# Design review: a nanobody against an OmpA family protein

The binder covered an arginine-rich helical face with exposed leucines, a neighbouring strand and a nearby loop on an OmpA family protein from Varunaivibrio sulfuroxidans. All structures were computer models, and all effects on binding were predicted from them rather than measured.

Target: MQVLFPPEQTKIPDDALNALGTLAQRMKGNDALRLQLLAYAGGADLNASKARRLSLSRALSVRSHLIQSGVRSTRIDVRALGDKSSKGDPNRVDITIVER

Starting nanobody: EVQLVESGGGVVQPGGSLRLSCAASGSTFSRYGMAWYRQAPGKQRELVALIDTGGSTNSADSVKGRFTISRVNAKDTVYLQMNSLRPEDTALYYCYMFRLSRGGFTDYWGQGTLVTVSS

Numbering is sequential along each chain, not an antibody scheme. Residues belong to the binder unless marked as the target's.

## CDR3 at target R63

Round 1 made D107K, replacing a CDR3 aspartate that formed a salt bridge with target R63. The result was a predicted loss, and the starting design remained the current lead. The variant could not be placed reliably, probably because lysine turned an attraction into repulsion.

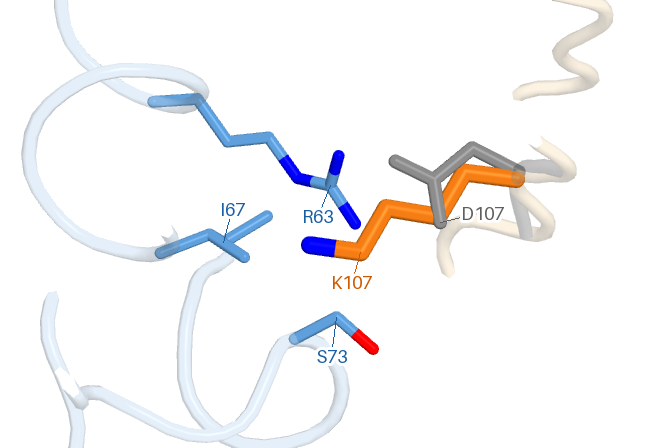
D107K overlaid on the earlier pose near target R63, I67 and S73, with old side chains gray, new ones orange and target residues blue. Throughout, dashed lines are the polar contacts of just the one model drawn; the text counts only contacts that most of the models share.

Round 2 changed the same salt-bridging aspartate with D107E. A predicted gain made this the current lead. Glutamate kept the bridge, and its longer reach may have allowed the accompanying shift in pose. Framework Q44 and E46 now met target Q68 and L50 met target L60, while Y37 and L47 lost contacts.

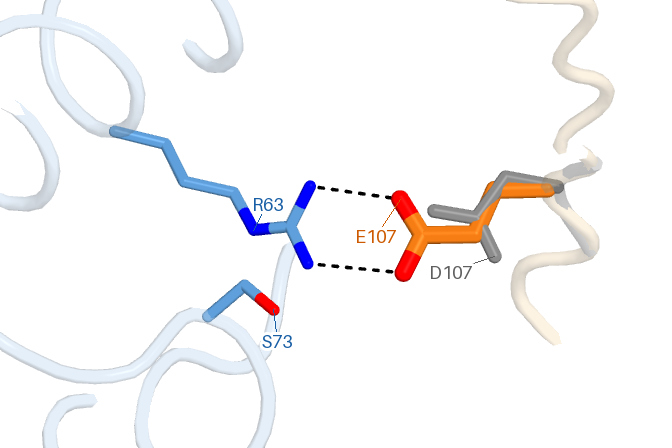
D107E beside target R63 and S73, with the old binder overlaid on the new pose.

## CDR2 and CDR3 along the helix

Round 3 combined D52Y/Y96L/L100A. In CDR2, D52 had paired with target R53. In CDR3, Y96 had hydrogen-bonded to target R63, and L100 had lain against target L56, R79 and A80, with a backbone hydrogen bond to target R52. A large predicted loss followed, with no dependable pose. Charge, hydrogen bonding and nonpolar bulk were removed together, so no single cause could be assigned.

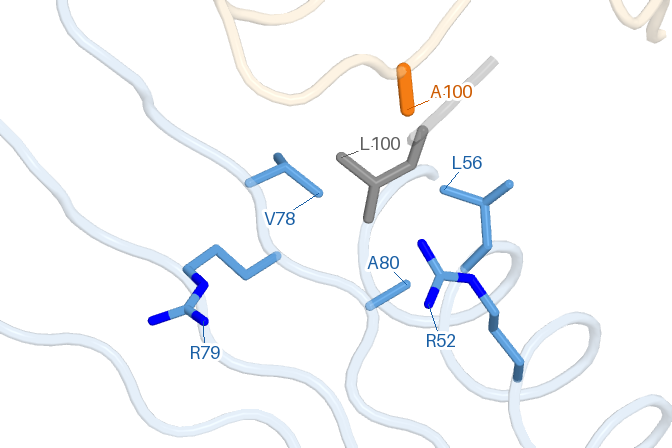
L100A with target R52, L56, V78, R79 and A80.

Round 4 tested S56G, at a CDR2 serine with no consistent target contact. It brought a large predicted loss. Glycine made no consistent contact either, leaving the result unexplained by the contacts.

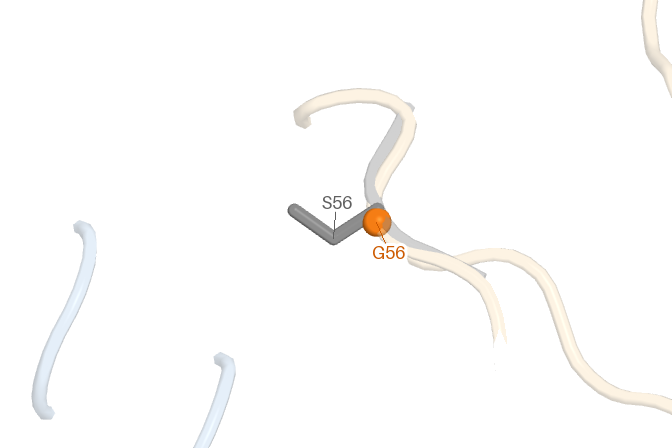
S56G, with no target residue near enough to draw.

In round 5, G54D replaced a CDR2 glycine that grazed target R53. The outcome was a predicted loss. Aspartate found no stable partner and the pose moved: Q44 and R45 gained hydrogen bonds, but contacts including the salt bridge from D61 to target K11 disappeared. The loop may have been better suited by glycine's flexibility.

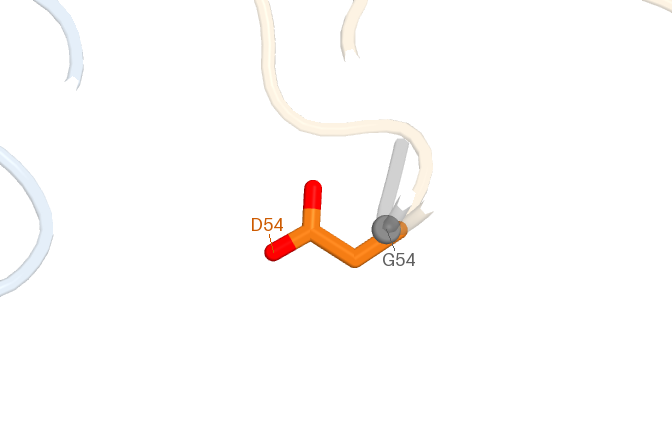
G54D, with the old binder overlaid on the new pose and no target residue in range.

Round 6 made L50I/Y96S/F98L. L50 had rested on target L60, Y96 had bonded to target R63, and F98 in CDR3 had covered target L56 and L60. The predicted loss was large, and no reliable pose emerged. Removing both aromatic rings may have left the helix's leucines poorly covered.

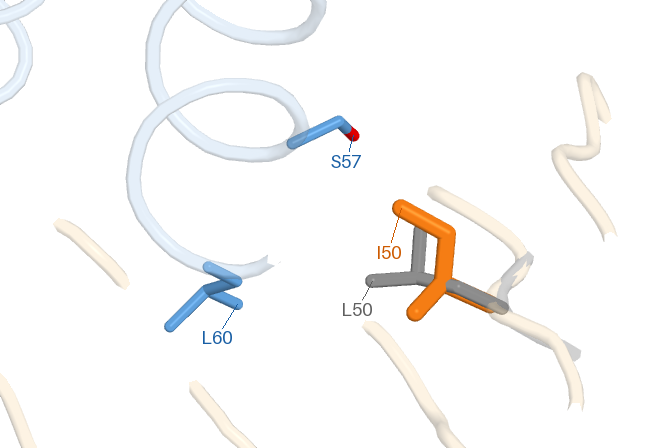
L50I overlaid on the earlier pose beside target S57 and L60.

Round 7 applied L50A/D52Y/G54L to CDR2, where L50 touched target L60, D52 paired with target R53 and G54 brushed that arginine. This gave a large predicted loss and an uncertain placement. Reduced packing, the missing charge and crowding in the loop were all plausible causes.

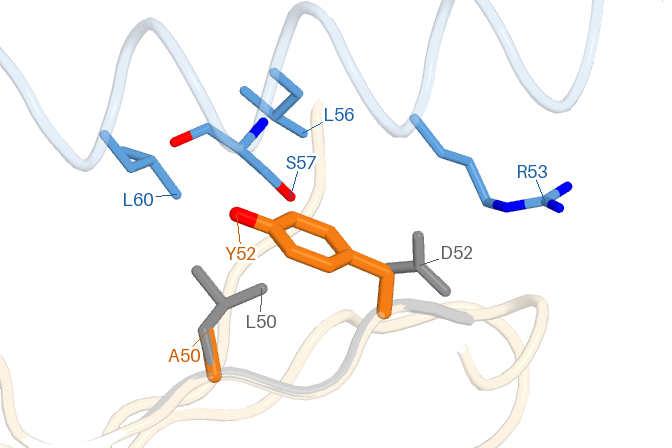
D52Y and L50A overlaid on the earlier pose near target R53, L56, S57 and L60.

Round 8 tried N58G/L100N/E107Q. N58 in CDR2 had lightly touched target T10, S57 and S61, L100 had contacted both helix and strand, and E107 had paired with target R63. With a large predicted loss, the variant also lacked a trustworthy pose. Neutralizing the acid and making position 100 polar probably weakened separate anchors.

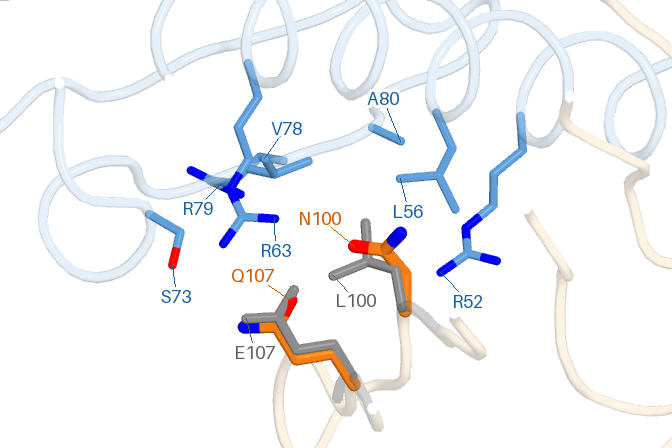
L100N and E107Q overlaid on the earlier pose with target R52, L56, R63, S73, V78, R79 and A80.

Round 9 introduced Y96E/F105R, replacing the tyrosine bonded to target R63 and a CDR3 phenylalanine lying on target L60. A large predicted loss resulted, with no settled pose. Burying charges beside a leucine is costly, and the new arginine may also have been repelled by target R63.

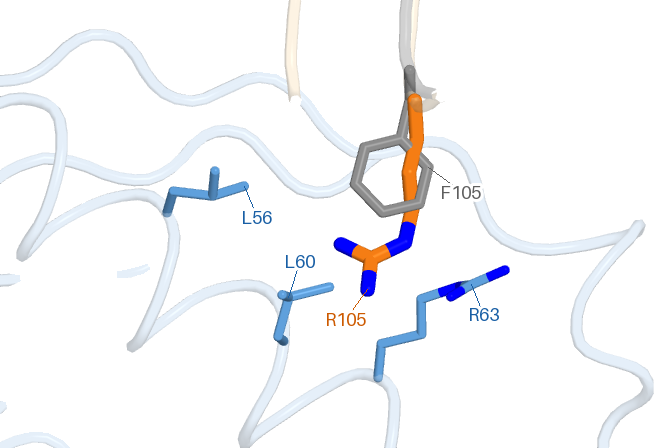
F105R overlaid on the earlier pose near target L56, L60 and R63.

Round 10 combined L50I/S56G/F105I. L50 and F105 had both leaned on target L60, while S56 had no regular partner. The set produced a large predicted gain and became the current lead. In a shifted pose, I50 packed against target R53 and L56, G56 skimmed target R53, and I105 lay against target R63 and V78. Framework Q44, R45 and L47 gained helix contacts, while Y96 lost its hydrogen bond and D61 its salt bridge.

Branched isoleucine may have fitted between helix and strand better than a flat ring, though F105I was never tested alone. S56G had been costly by itself, so its effect was either outweighed or dependent on context.

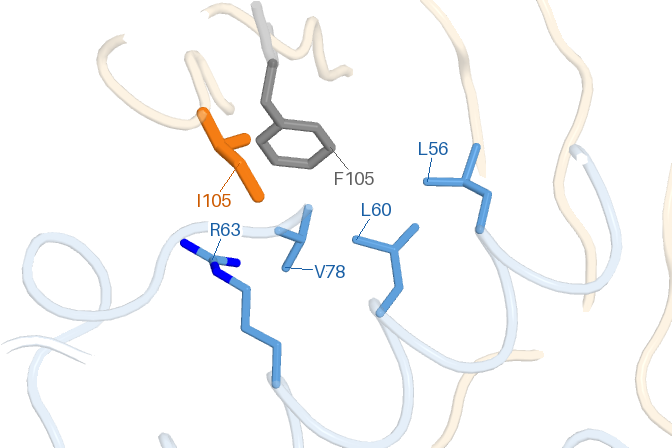
F105I among target L56, L60, R63 and V78.

## CDR2 around target R53

Round 11 made the reversion I50L, where isoleucine touched target R53 and L56. Predicted binding was essentially unchanged, and the current lead kept I50. Leucine packed against target L56 and S57, suggesting that either side chain served and that L50I was not essential to the preceding gain.

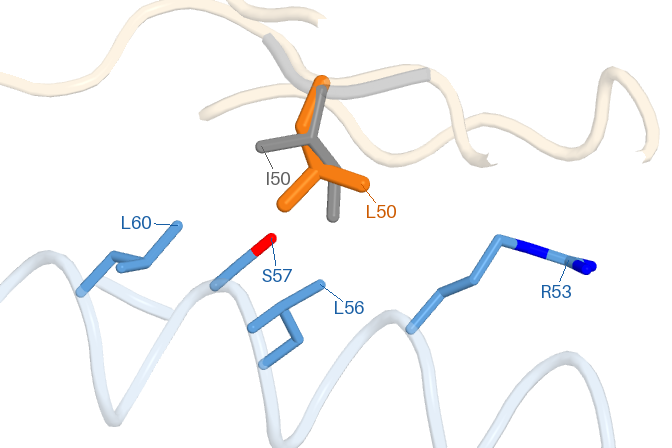
I50L beside target R53, L56, S57 and L60.

Round 12 used D52N to alter the aspartate paired with target R53. This edit alone caused a predicted loss. Asparagine, similar in size but neutral, only brushed the arginine, which pointed to the charge as the useful feature.

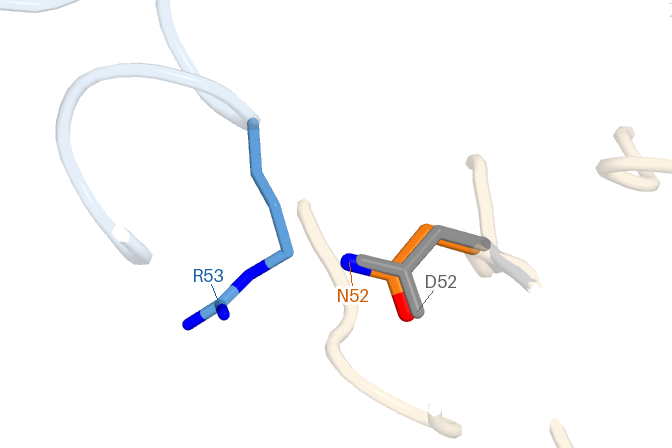
D52N beside target R53.

Round 13 made T57I/N58H. The T57 backbone had hydrogen-bonded to target R53, while N58 had packed against target R53 and L54 and bonded to target S57. The pair incurred a large predicted loss. H58 kept the bond to target S57 and touched target T10 and L54, but I57, H58 and I50 all loosened or lost their hold on target R53. The bulkier residues may have displaced the loop.

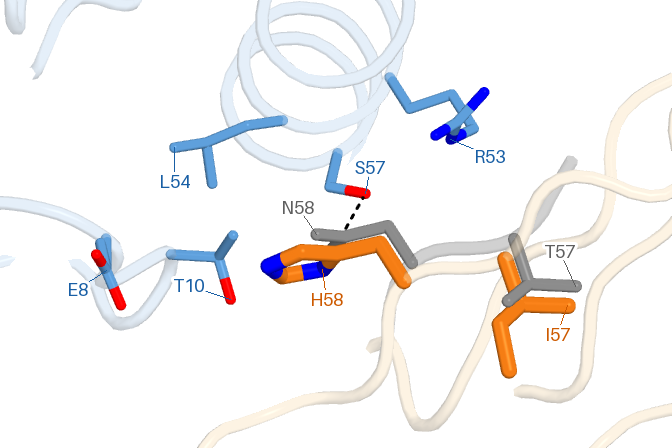
N58H and T57I with target E8, T10, R53, L54 and S57.

## Both loops, from target R53 to the strand

Round 14 tested G104S/I105D in CDR3, where G104 grazed target D77 and I105 packed against target R63 and V78. The predicted loss was large. S104 had no lasting contact, and D105 sat close to target D77. Repulsion between the acids and lost nonpolar packing probably outweighed the restored bond from Y96 to target R63.

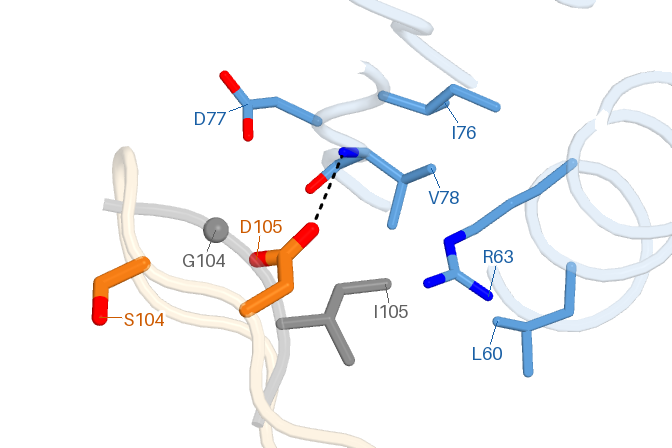
I105D and G104S near target L60, R63, I76, D77 and V78.

Round 15 made D52G/G56E/T57D around target R53, which had a salt bridge with D52, a light touch from G56 and a hydrogen bond with the T57 backbone. A large predicted loss ensued. G52 lost contact, E56 packed against the arginine without a salt bridge, and D57 only grazed it. Framework K64 also lost its bond to the target E8 backbone. Nearby acids apparently could not replace a well-placed one.

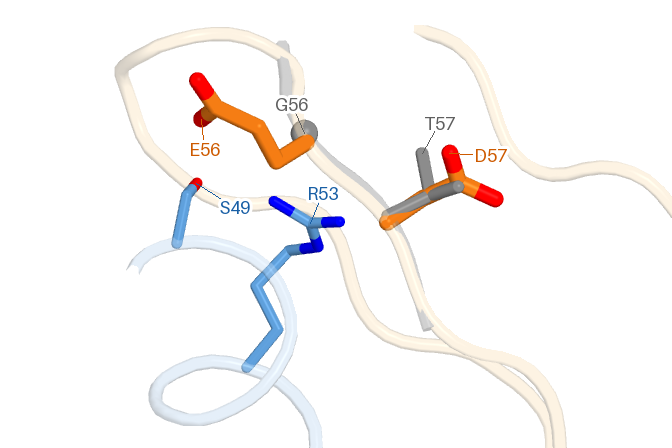
G56E and T57D near target S49 and R53.

Round 16 paired L100I/G104R, where L100 rested on target V78 and G104 skimmed target D77. The pair earned a predicted gain and was carried forward as the current lead. I100 stayed on target V78, R104 formed a salt bridge with target D77 despite the like charge of target R34 nearby, and G103 gained a backbone-to-backbone hydrogen bond with target V78. Firmer attachment to the strand was the likely reason, though the edits were not separated.

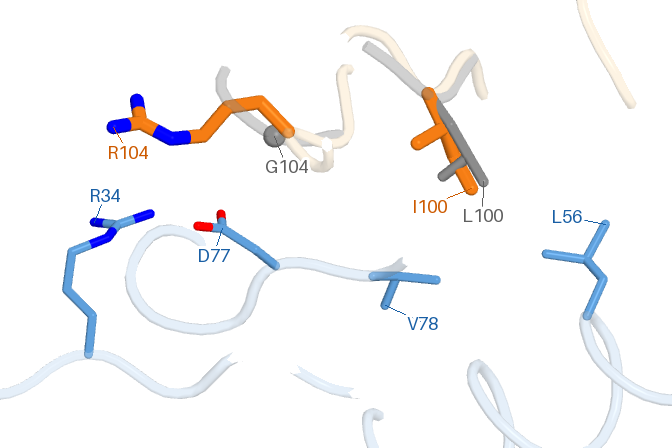
L100I and G104R with target R34, L56, D77 and V78.

Round 17 tried R104W/I105L, replacing the arginine paired with target D77 and the isoleucine against target R63 and V78. It registered a large predicted loss. W104 only brushed target R34 and D77, L105 kept target R63 but left target V78, and E107 lost a hydrogen bond to target S73. Both charge pairing and side-chain shape may have mattered.

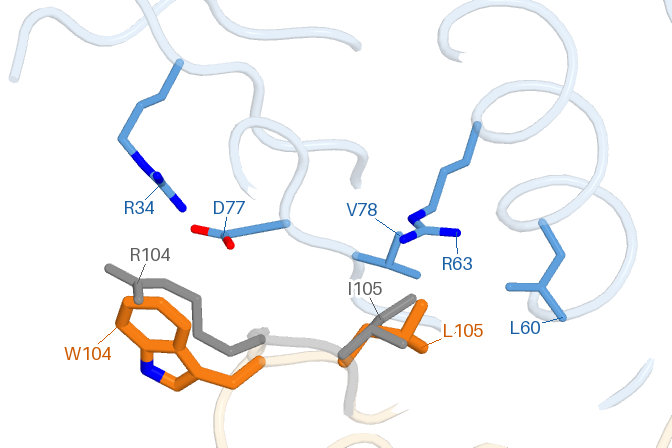
I105L and R104W near target R34, L60, R63, D77 and V78.

Round 18 made R102G/G103S/R104I. R102 had lightly touched target R79, G103 had bonded to the target V78 backbone, and R104 had paired with target D77. This was a predicted loss. G102 grazed the strand, and S103 kept the backbone bond and touched target D77, but I104 had no steady partner. D61 also lost a bond to the target K11 backbone. The missing salt bridge was a plausible contributor.

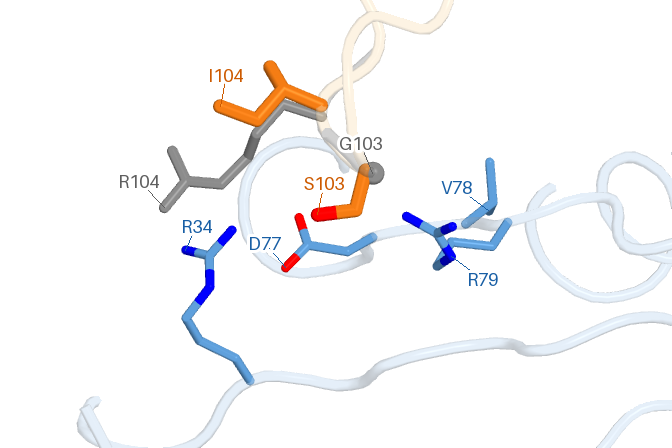
G103S and R104I with target R34, D77, V78 and R79.

## The whole interface

The best design came from round 16 and carried L50I/S56G/L100I/G104R/F105I/D107E. It showed a large predicted gain over the start, with a confidently modelled interface.

Final nanobody: EVQLVESGGGVVQPGGSLRLSCAASGSTFSRYGMAWYRQAPGKQRELVAIIDTGGGTNSADSVKGRFTISRVNAKDTVYLQMNSLRPEDTALYYCYMFRISRGRITEYWGQGTLVTVSS

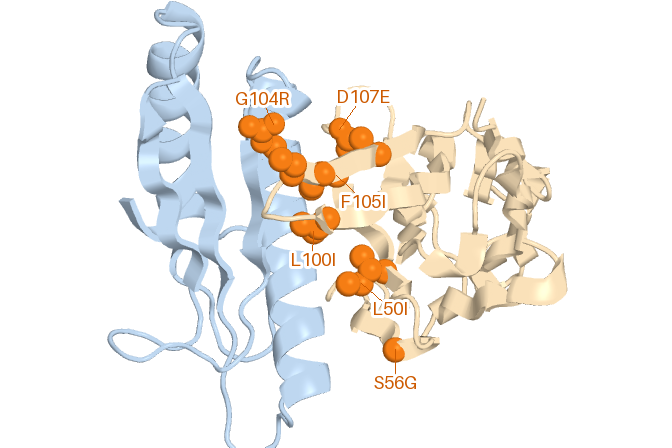
The final complex, with the target pale blue, the binder pale orange and side chains that differ from the start as orange spheres.

The predictions favored an acid at binder position 52 facing target R52 and R53, and glutamate at 107 facing target R63. These had the clearest support from single edits. Between them, the favored design covered target L56, L60 and V78 with nonpolar side chains: isoleucine or leucine at 50, phenylalanine at 98, and isoleucine at 100 and 105. Arginine at 104 paired with target D77, although its support came only from combined edits.

The models also favored keeping T57 and N58 against the helix and the G103 backbone against the strand, with framework Q44, R45, L47, D61 and K64 supplying peripheral contacts. They argued against lysine at 107, a neutral residue at 52, aspartate at 54, charge at 105 and bulkier residues at 57 and 58 together. Overall, they favored charges with a directly opposing partner, arranged around a closely packed nonpolar centre.